# Reading a Binder Helix by Helix: Edits Against an Archaeal HD Domain Protein

Our target is an HD domain-containing protein from Archaea.

Target sequence: METRYFSLSEILEMIDEPNRSCCKRLLNDNKELFNKAKGSKSKHQAWVGGYLDHVTEVCNIGIVIYNNLIKLRHLDFSIKDFLLVAFLHDLEKPWKGIVNLEDSSGIKNNLAIKDFVKSKIIEYGFNLNDTHINALKYAEGEGNDYDTFERVQLPLAAFLHICDVFSARIWYEFPNNEDSWYKNKKT

Starting binder, the first parent: MTILEEIARLADEVREAKAEVRRRGGSPDEIIAEILRIDARAFRRYAELRRGRSLDEIIREEQ

This is the structural model for those sequences.
């Protein structure tokens, strides 16, 4: 069975309004910056354009996993929910240097970076529910918010975390022109 | 005007400034430079409006 590799443009069409339009405006307004951004400094997708390649990879991994897992058991979120948060999850990376330079304290910290992502969500008028917000907050795990008695990383956040780790830690050199899955994309 | 309302007004100003950059056009490097300048000013203004609080804290306080 051949599995399609969806382009970012195709992925954005799978997201519901109003968030579809918000994603498109965000991408269009910052396309030059995003096209130059790397996925990471040196580890995964560390090339020019690697940021968008990483986002697209995470989305495609999630589509494959979601479509197979939903055949076995119910998931408490939709593929549309996942694609939205996957698109947004690394949003700070194209701006990472500028955010640190504009911090009045001169201190680089995770709070300032996370608040930058929230400021973009506000700027573009995204309509996020509590599940989306949880996923963006806990995409990399629970961190200092870990609680013995309450689960703070909800299922969508955990699913995003798995897909992100899969791309960043297992398939960190993909996509590339030799990859049969990547070649199986359509226009 | 509340802090959340000021943040919303800032977002509108940023969208308009970026729309003007797009209408004027230019090379990719020129557009990137303008976008980064707009976002750097906006982020600093946003930090000033927050006064050290997280956005979650402000939302909670104003609800």

The structures here, and every statement about binding, come from a prediction model; none of it has been measured in a laboratory.

## The middle helix and its neighbors

We begin with a double edit, D39Y with S54D. Predicted affinity decreases sharply, so the parent stays. Binder Asp39 sits midway along helix 2, where it hydrogen-bonds to the target's Trp95 and forms a salt bridge with the target's Lys120. Ser54, in the loop before helix 3, only grazes the target's Asp115. With both edits in, the model finds no placement it trusts. Tyrosine cannot supply the negative charge that pairs with Lys120, and Asp54 would bring a negative charge near Asp115. Either could matter, and this step cannot separate them.

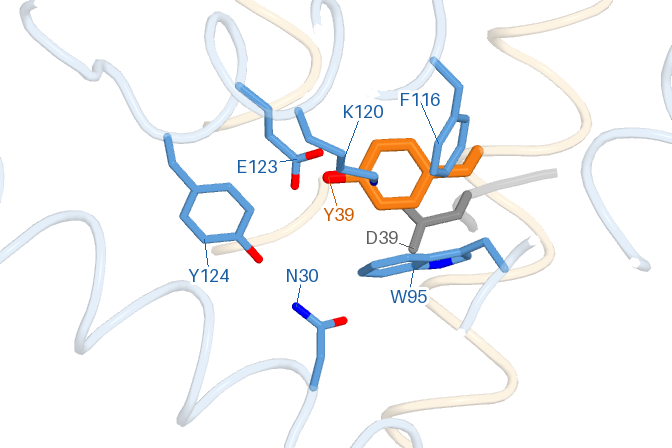
D39Y laid onto the earlier design's pose, with the old side chain gray, the new one orange, and target residues including Trp95, Phe116 and Lys120 blue. Only one of the repeated predictions is pictured each time, with dashes for its possible hydrogen bonds; some don't hold up in repeat predictions, and the text doesn't count them.

The next step is L36I, one helical turn before Asp39. It comes out ahead in the prediction and becomes the new parent. Leu36 packs against the target's Leu33; Ile36 packs against the target's Val99 instead, and the whole pose shifts. The two side chains are equally greasy and equal in size, so the contacts alone do not explain the gain.

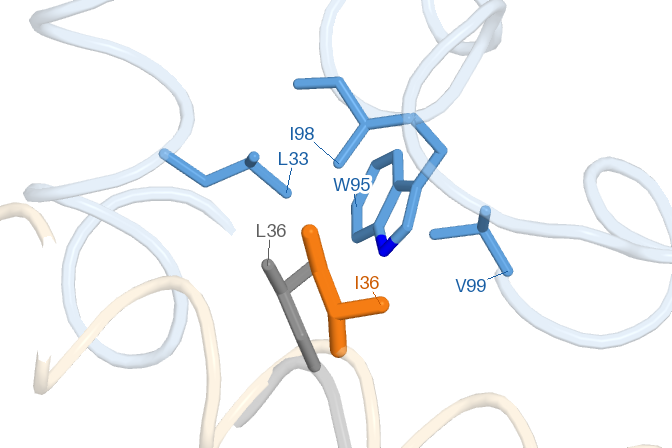
L36I, with the target's Leu33, Trp95, Ile98 and Val99.

Now we move to helix 1 for R22K. Predicted affinity decreases, and the edit is dropped. Arg22 hydrogen-bonds to the backbone of the target's Asp29, packs on that residue, and pairs with the target's Glu32. Lys22 keeps all of this and adds a hydrogen bond to the backbone of Asn28. On contacts alone we might expect a tie, so the loss goes unexplained.

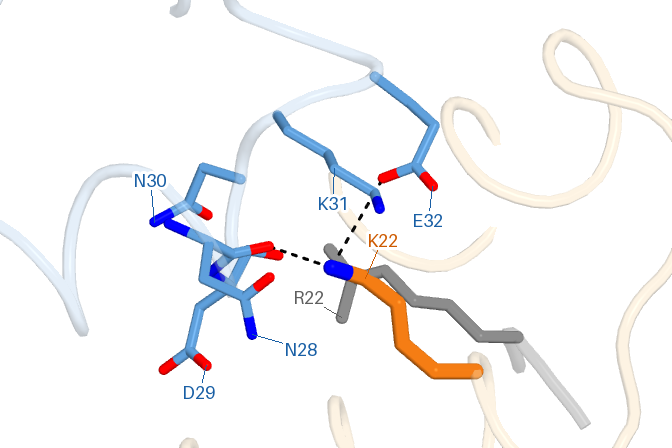
R22K, with the target's Asn28, Asp29, Asn30, Lys31 and Glu32.

Back on helix 2, the edit is I36A. It falls far behind in the prediction, and Ile36 stays. In the parent, Ile36 rests on the target's Val99. With alanine there, the model no longer commits to a pose. The likely reason is size: alanine offers much less greasy surface to bury.

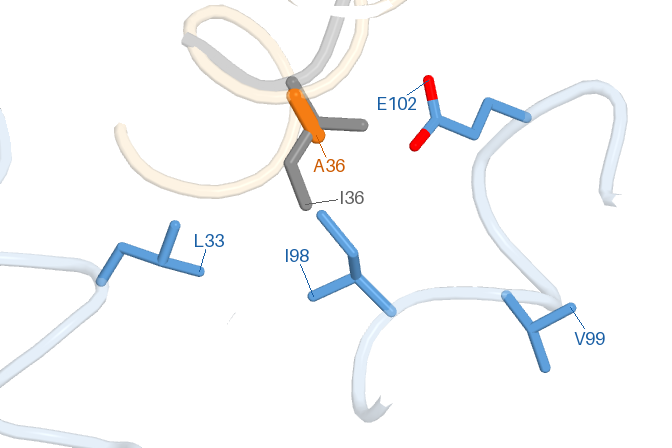
I36A, with the target's Leu33, Ile98, Val99 and Glu102.

Next comes D39Y by itself, on the parent that carries Ile36. Predicted affinity again decreases sharply. Asp39 bonds to the target's Trp95, packs on Phe116 and pairs with Lys120, although the target's acidic Glu123 is also close. With Tyr39, confidence in the pose is gone. So this edit is damaging without S54D, which fits the idea that the negative charge matters here.

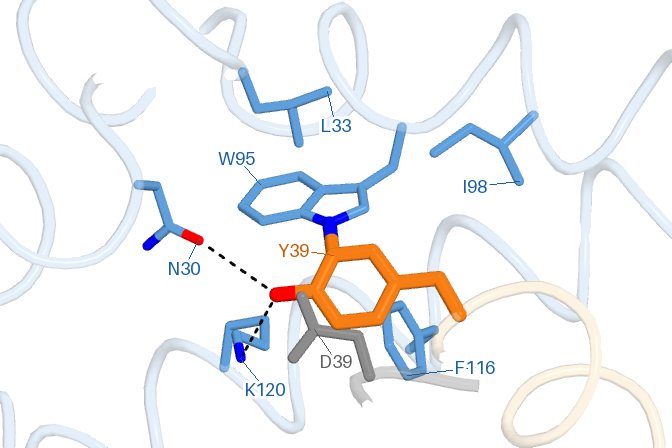
D39Y, with target residues including Trp95, Phe116 and Lys120.

## Helix 1 and the turn into helix 2

K18N takes us to the middle of helix 1. It comes out far behind in the prediction, and the parent keeps its lysine. Lys18 hydrogen-bonds to the target's Asn30 while lying near Lys120, another positive charge. Removing that repulsion might sound helpful, yet the model cannot place the Asn18 version confidently. Asparagine is shorter as well as neutral, so lost reach is one possible reason.

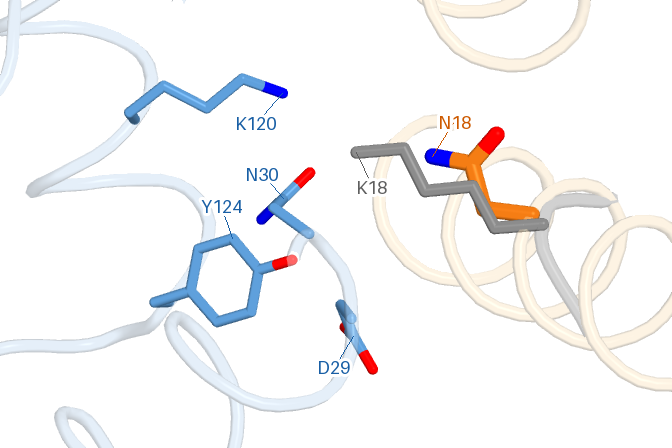
K18N laid onto the earlier design's pose, with the target's Asp29, Asn30, Lys120 and Tyr124.

One turn earlier on the same helix, the edit is R15A. Predicted affinity decreases, and Arg15 remains. The arginine forms a salt bridge with the target's Asp29, despite having the target's Arg25 nearby. Ala15 makes no lasting contact with the target at all. Losing the charge pair with Asp29 plausibly outweighs any relief from Arg25.

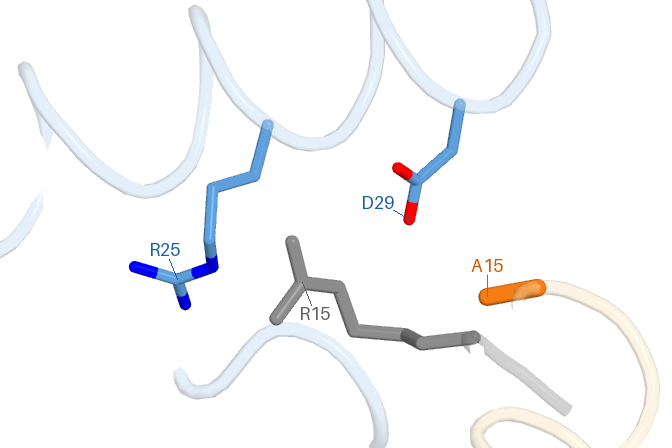
R15A, with the target's Arg25 and Asp29.

Then P28M, right at the start of helix 2. This one comes out behind in the prediction, and the proline is kept. Pro28 has only slight contact with the target's Glu32 and Lys36, and Met28 has only slight contact with Glu32. Elsewhere, binder Arg44 even gains a salt bridge with the target's Glu102. Nothing in these contacts accounts for the loss.

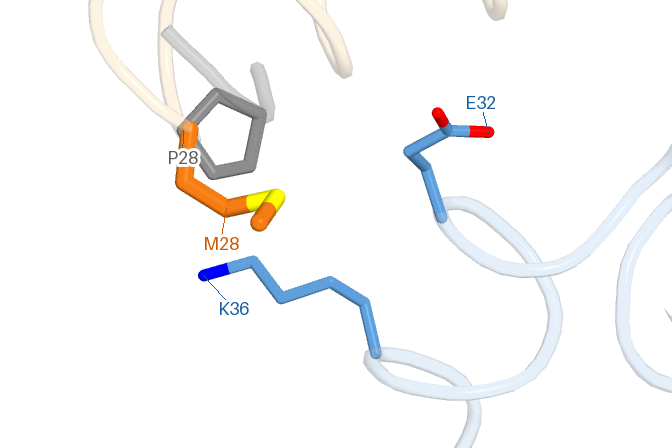
P28M, with the target's Glu32 and Lys36.

We return to helix 1 for A11L. Predicted affinity decreases sharply, and Ala11 stays. The alanine packs on the target's Glu123. Put leucine there and the model loses its confident pose. Leucine is much bulkier, so the likely inference is that this close approach has little room to spare.

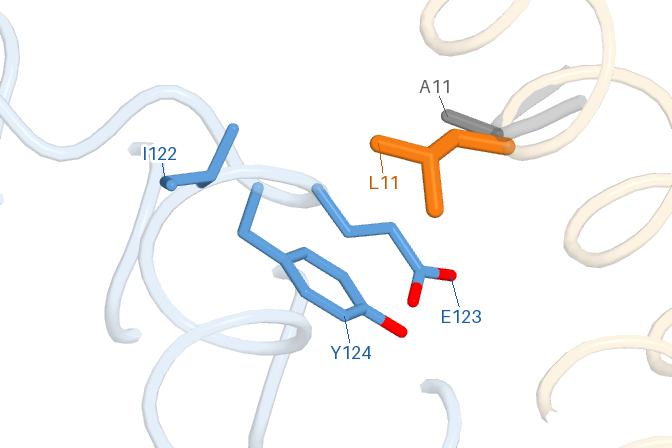
A11L laid onto the earlier design's pose, with the target's Ile122, Glu123 and Tyr124.

## The aromatic stretch of helix 2

Further along helix 2, the edit is F43A. It comes out behind in the prediction, and the parent is unchanged. Phe43 packs against the target's Asp115 and Phe116, whereas Ala43 has only a faint contact with Phe116. A small side chain probably leaves the target's aromatic ring poorly covered.

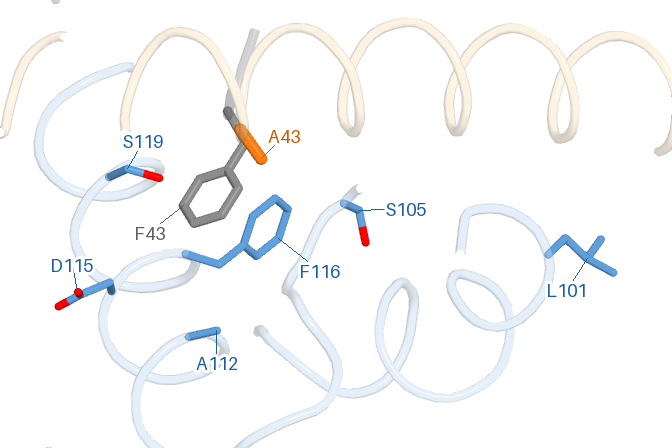
F43A, with target residues including Leu101, Asp115, Phe116 and Ser119.

The same position now takes F43K. Predicted affinity decreases sharply, and phenylalanine stays. An acidic neighbor, the target's Asp115, might seem to invite lysine, but the model gives no pose it is sure of. Lysine lacks the flat, greasy ring that covers Phe116, and a possible charge pair does not appear to make up for it.

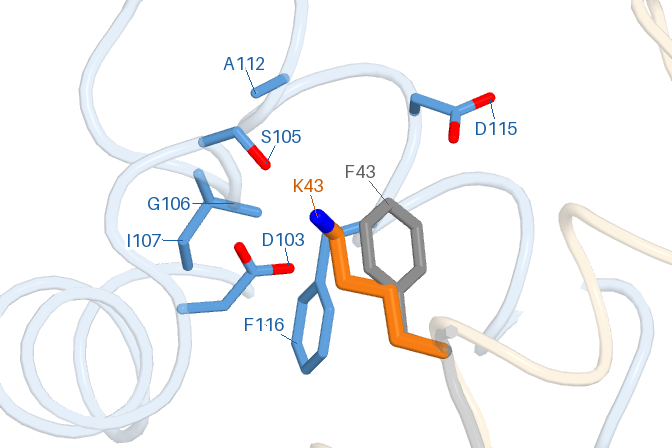
F43K, with target residues including Asp103, Asp115 and Phe116.

One turn or so toward the start of the helix, we try I32K. It lands far behind in the prediction and is not kept. Ile32 packs on the target's Glu32, Leu33 and Lys36. The lysine version has no confident placement. A charged side chain is a poor replacement for a greasy one against Leu33, even with Glu32 close enough to suggest a partner.

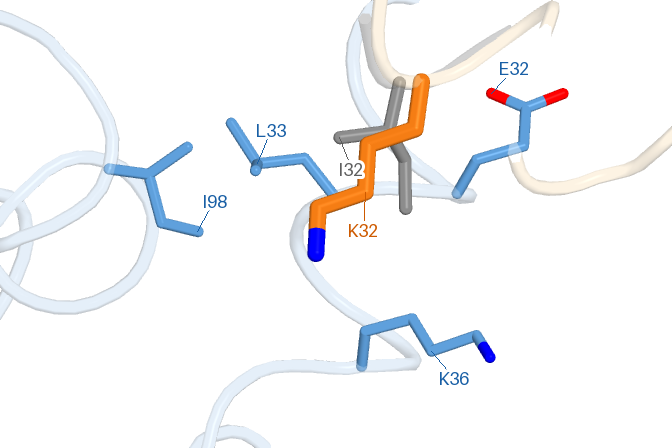
I32K laid onto the earlier design's pose, with the target's Glu32, Leu33, Lys36 and Ile98.

The next step pairs F43Y with Y46W. Predicted affinity increases, and both edits enter the parent. Tyr43 keeps the packing on the target's Asp115 and Phe116 and adds a hydrogen bond to Asp115. Trp46 still packs on the target's Ser119 and now covers Ile122 too. An aromatic ring with a polar group, and a larger ring beside it, both suit these neighbors, but the step does not say how the gain is shared.

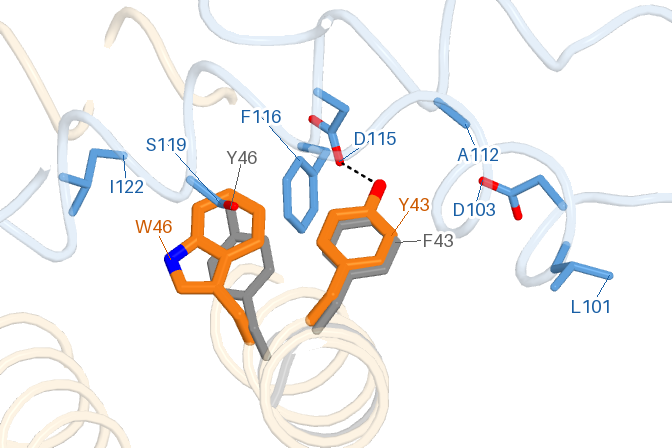
F43Y and Y46W, with target residues including Asp115, Phe116, Ser119 and Ile122.

## Across helix 2, from position 32 to position 46

Another pair follows, I32D with R44N. It drops far behind in the prediction, and neither edit is carried forward. Ile32 has its greasy packing; Asp32 instead pairs with the target's Lys36 but sits near the like charge of Glu32. Arg44 loses its salt bridge with the target's Glu102, and Asn44 finds no steady replacement. On helix 3, binder Leu55, Ile58 and Ile59 also lose packing. The lost greasy contact at position 32 may contribute, but the two edits are not separated.

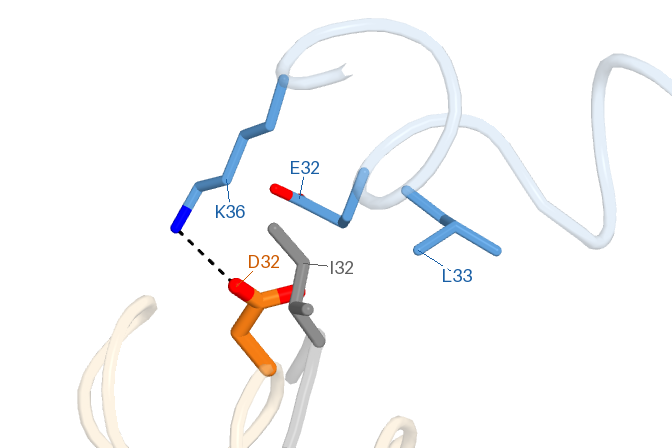
I32D, with the target's Glu32, Leu33 and Lys36.

Position 36 comes up again, this time as I36Y. It comes out ahead in the prediction and becomes the parent. Ile36 now packs only on the target's Ile98. Tyr36 packs on Leu33, Trp95, Gly97, Ile98 and Leu101, and hydrogen-bonds to the backbone of Pro94. Nearby, binder Ile35 gains packing on Leu33, and Ala40 gains contacts with Ser104 and Ser105, including a hydrogen bond from its own backbone to Ser105. A large aromatic side chain simply has more surface to offer this greasy region.

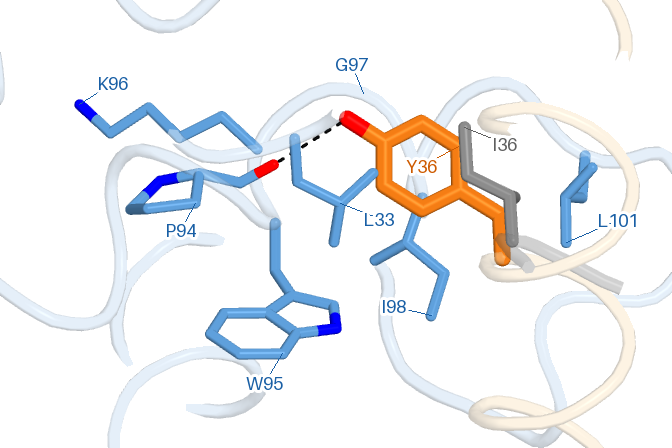
I36Y, with target residues including Leu33, Pro94, Trp95, Ile98 and Leu101.

W46Y tests the tryptophan on its own. Predicted affinity decreases, so Trp46 stays. It packs on the target's Ser119, Ile122 and Glu123; Tyr46 gives up Ile122 while gaining a hydrogen bond to Glu123. Binder Val14, Arg44 and Leu55 each lose a contact as well. The smaller ring's lost greasy coverage is a reasonable explanation.

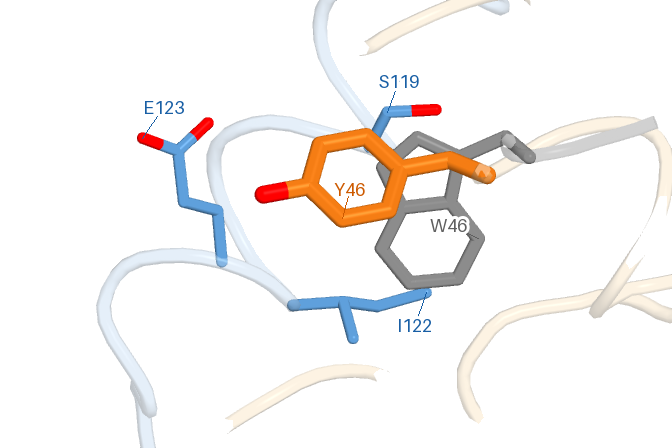
W46Y, with the target's Ser119, Ile122 and Glu123.

Now D39E, which keeps the charge and lengthens the side chain. It comes out far behind in the prediction, and aspartate is retained. Glu39 still bonds to the target's Trp95 and pairs with Lys120, but it also lies near the acidic Glu123. The pose shifts: binder Ile7 and Leu10 gain contacts, while Val14 and Lys18 lose theirs. The extra length may be what disturbs the fit, since the charge is unchanged.

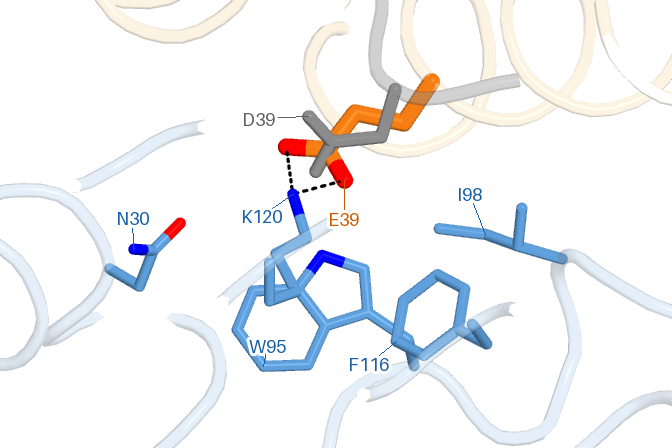
D39E, with target residues including Trp95, Phe116 and Lys120.

The following step combines D39E with W46Y. Predicted affinity is essentially unchanged, and the parent stands. Glu39 keeps its bonds to the target's Trp95 and Lys120 and packs on Leu33, Trp95 and Ile98. Tyr46 now hydrogen-bonds to Asp115, through both its side chain and its backbone, and packs on Asp115, Phe116 and Ser119. The pose shifts again, with contacts won and lost elsewhere. Each edit alone is predicted to hurt, so together they seem to compensate, perhaps because the smaller ring leaves space for the longer acid.

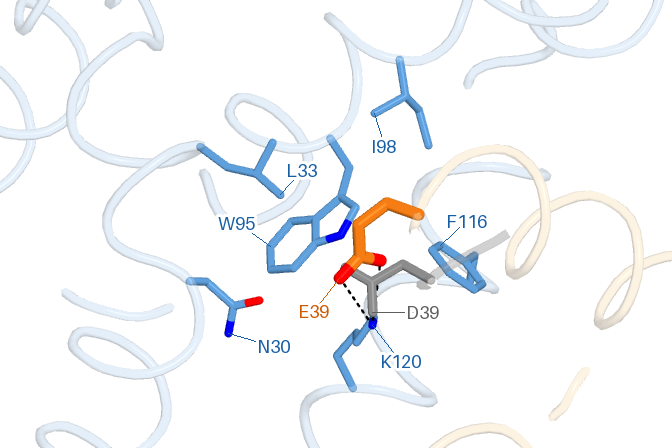
D39E from the combined step, with target residues including Leu33, Trp95, Ile98 and Lys120.

The best design of the run therefore differs from the start by L36Y, F43Y and Y46W, and it comes out far ahead of the start in the prediction: MTILEEIARLADEVREAKAEVRRRGGSPDEIIAEIYRIDARAYRRWAELRRGRSLDEIIREEQ

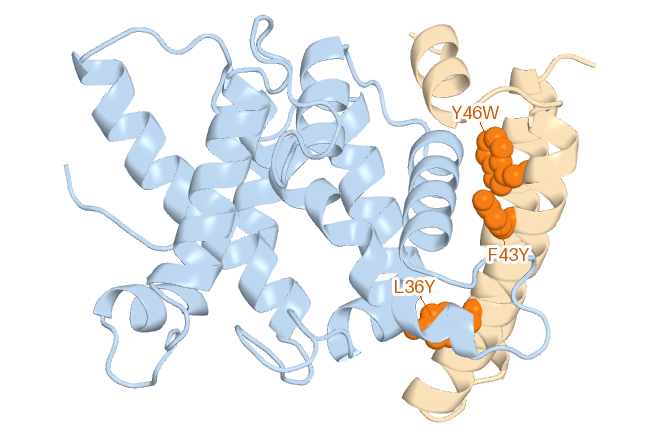
The whole final complex, with the target pale blue, the binder pale orange, and the side chains that differ from the start as orange spheres.

## What this target wants from a binder

The predictions favor a helix 2 that does most of the work. Position 36 wants a large aromatic side chain against the target's Leu33, Trp95 and Ile98: tyrosine beats isoleucine, and alanine is far worse. Position 43 wants an aromatic ring over Phe116. Alanine and lysine both fall behind there, while tyrosine's own share of its joint gain is unknown. Position 46 favors tryptophan over tyrosine when Asp39 is present.

Position 39 wants a short acidic side chain facing Trp95 and Lys120. Tyrosine fails there, and glutamate holds level only alongside Tyr46. Position 32 favors a greasy side chain. Lysine is far worse, and aspartate also fails, though only in company with R44N.

On helix 1, the predictions favor keeping small Ala11, and also Arg15, Lys18 and Arg22, even though the contacts do not fully explain why. Pro28 is likewise best left alone. What to avoid is bulk at position 11, charge in the greasy contacts of helix 2, and the assumption that one good-looking salt bridge will pay for a lost fit.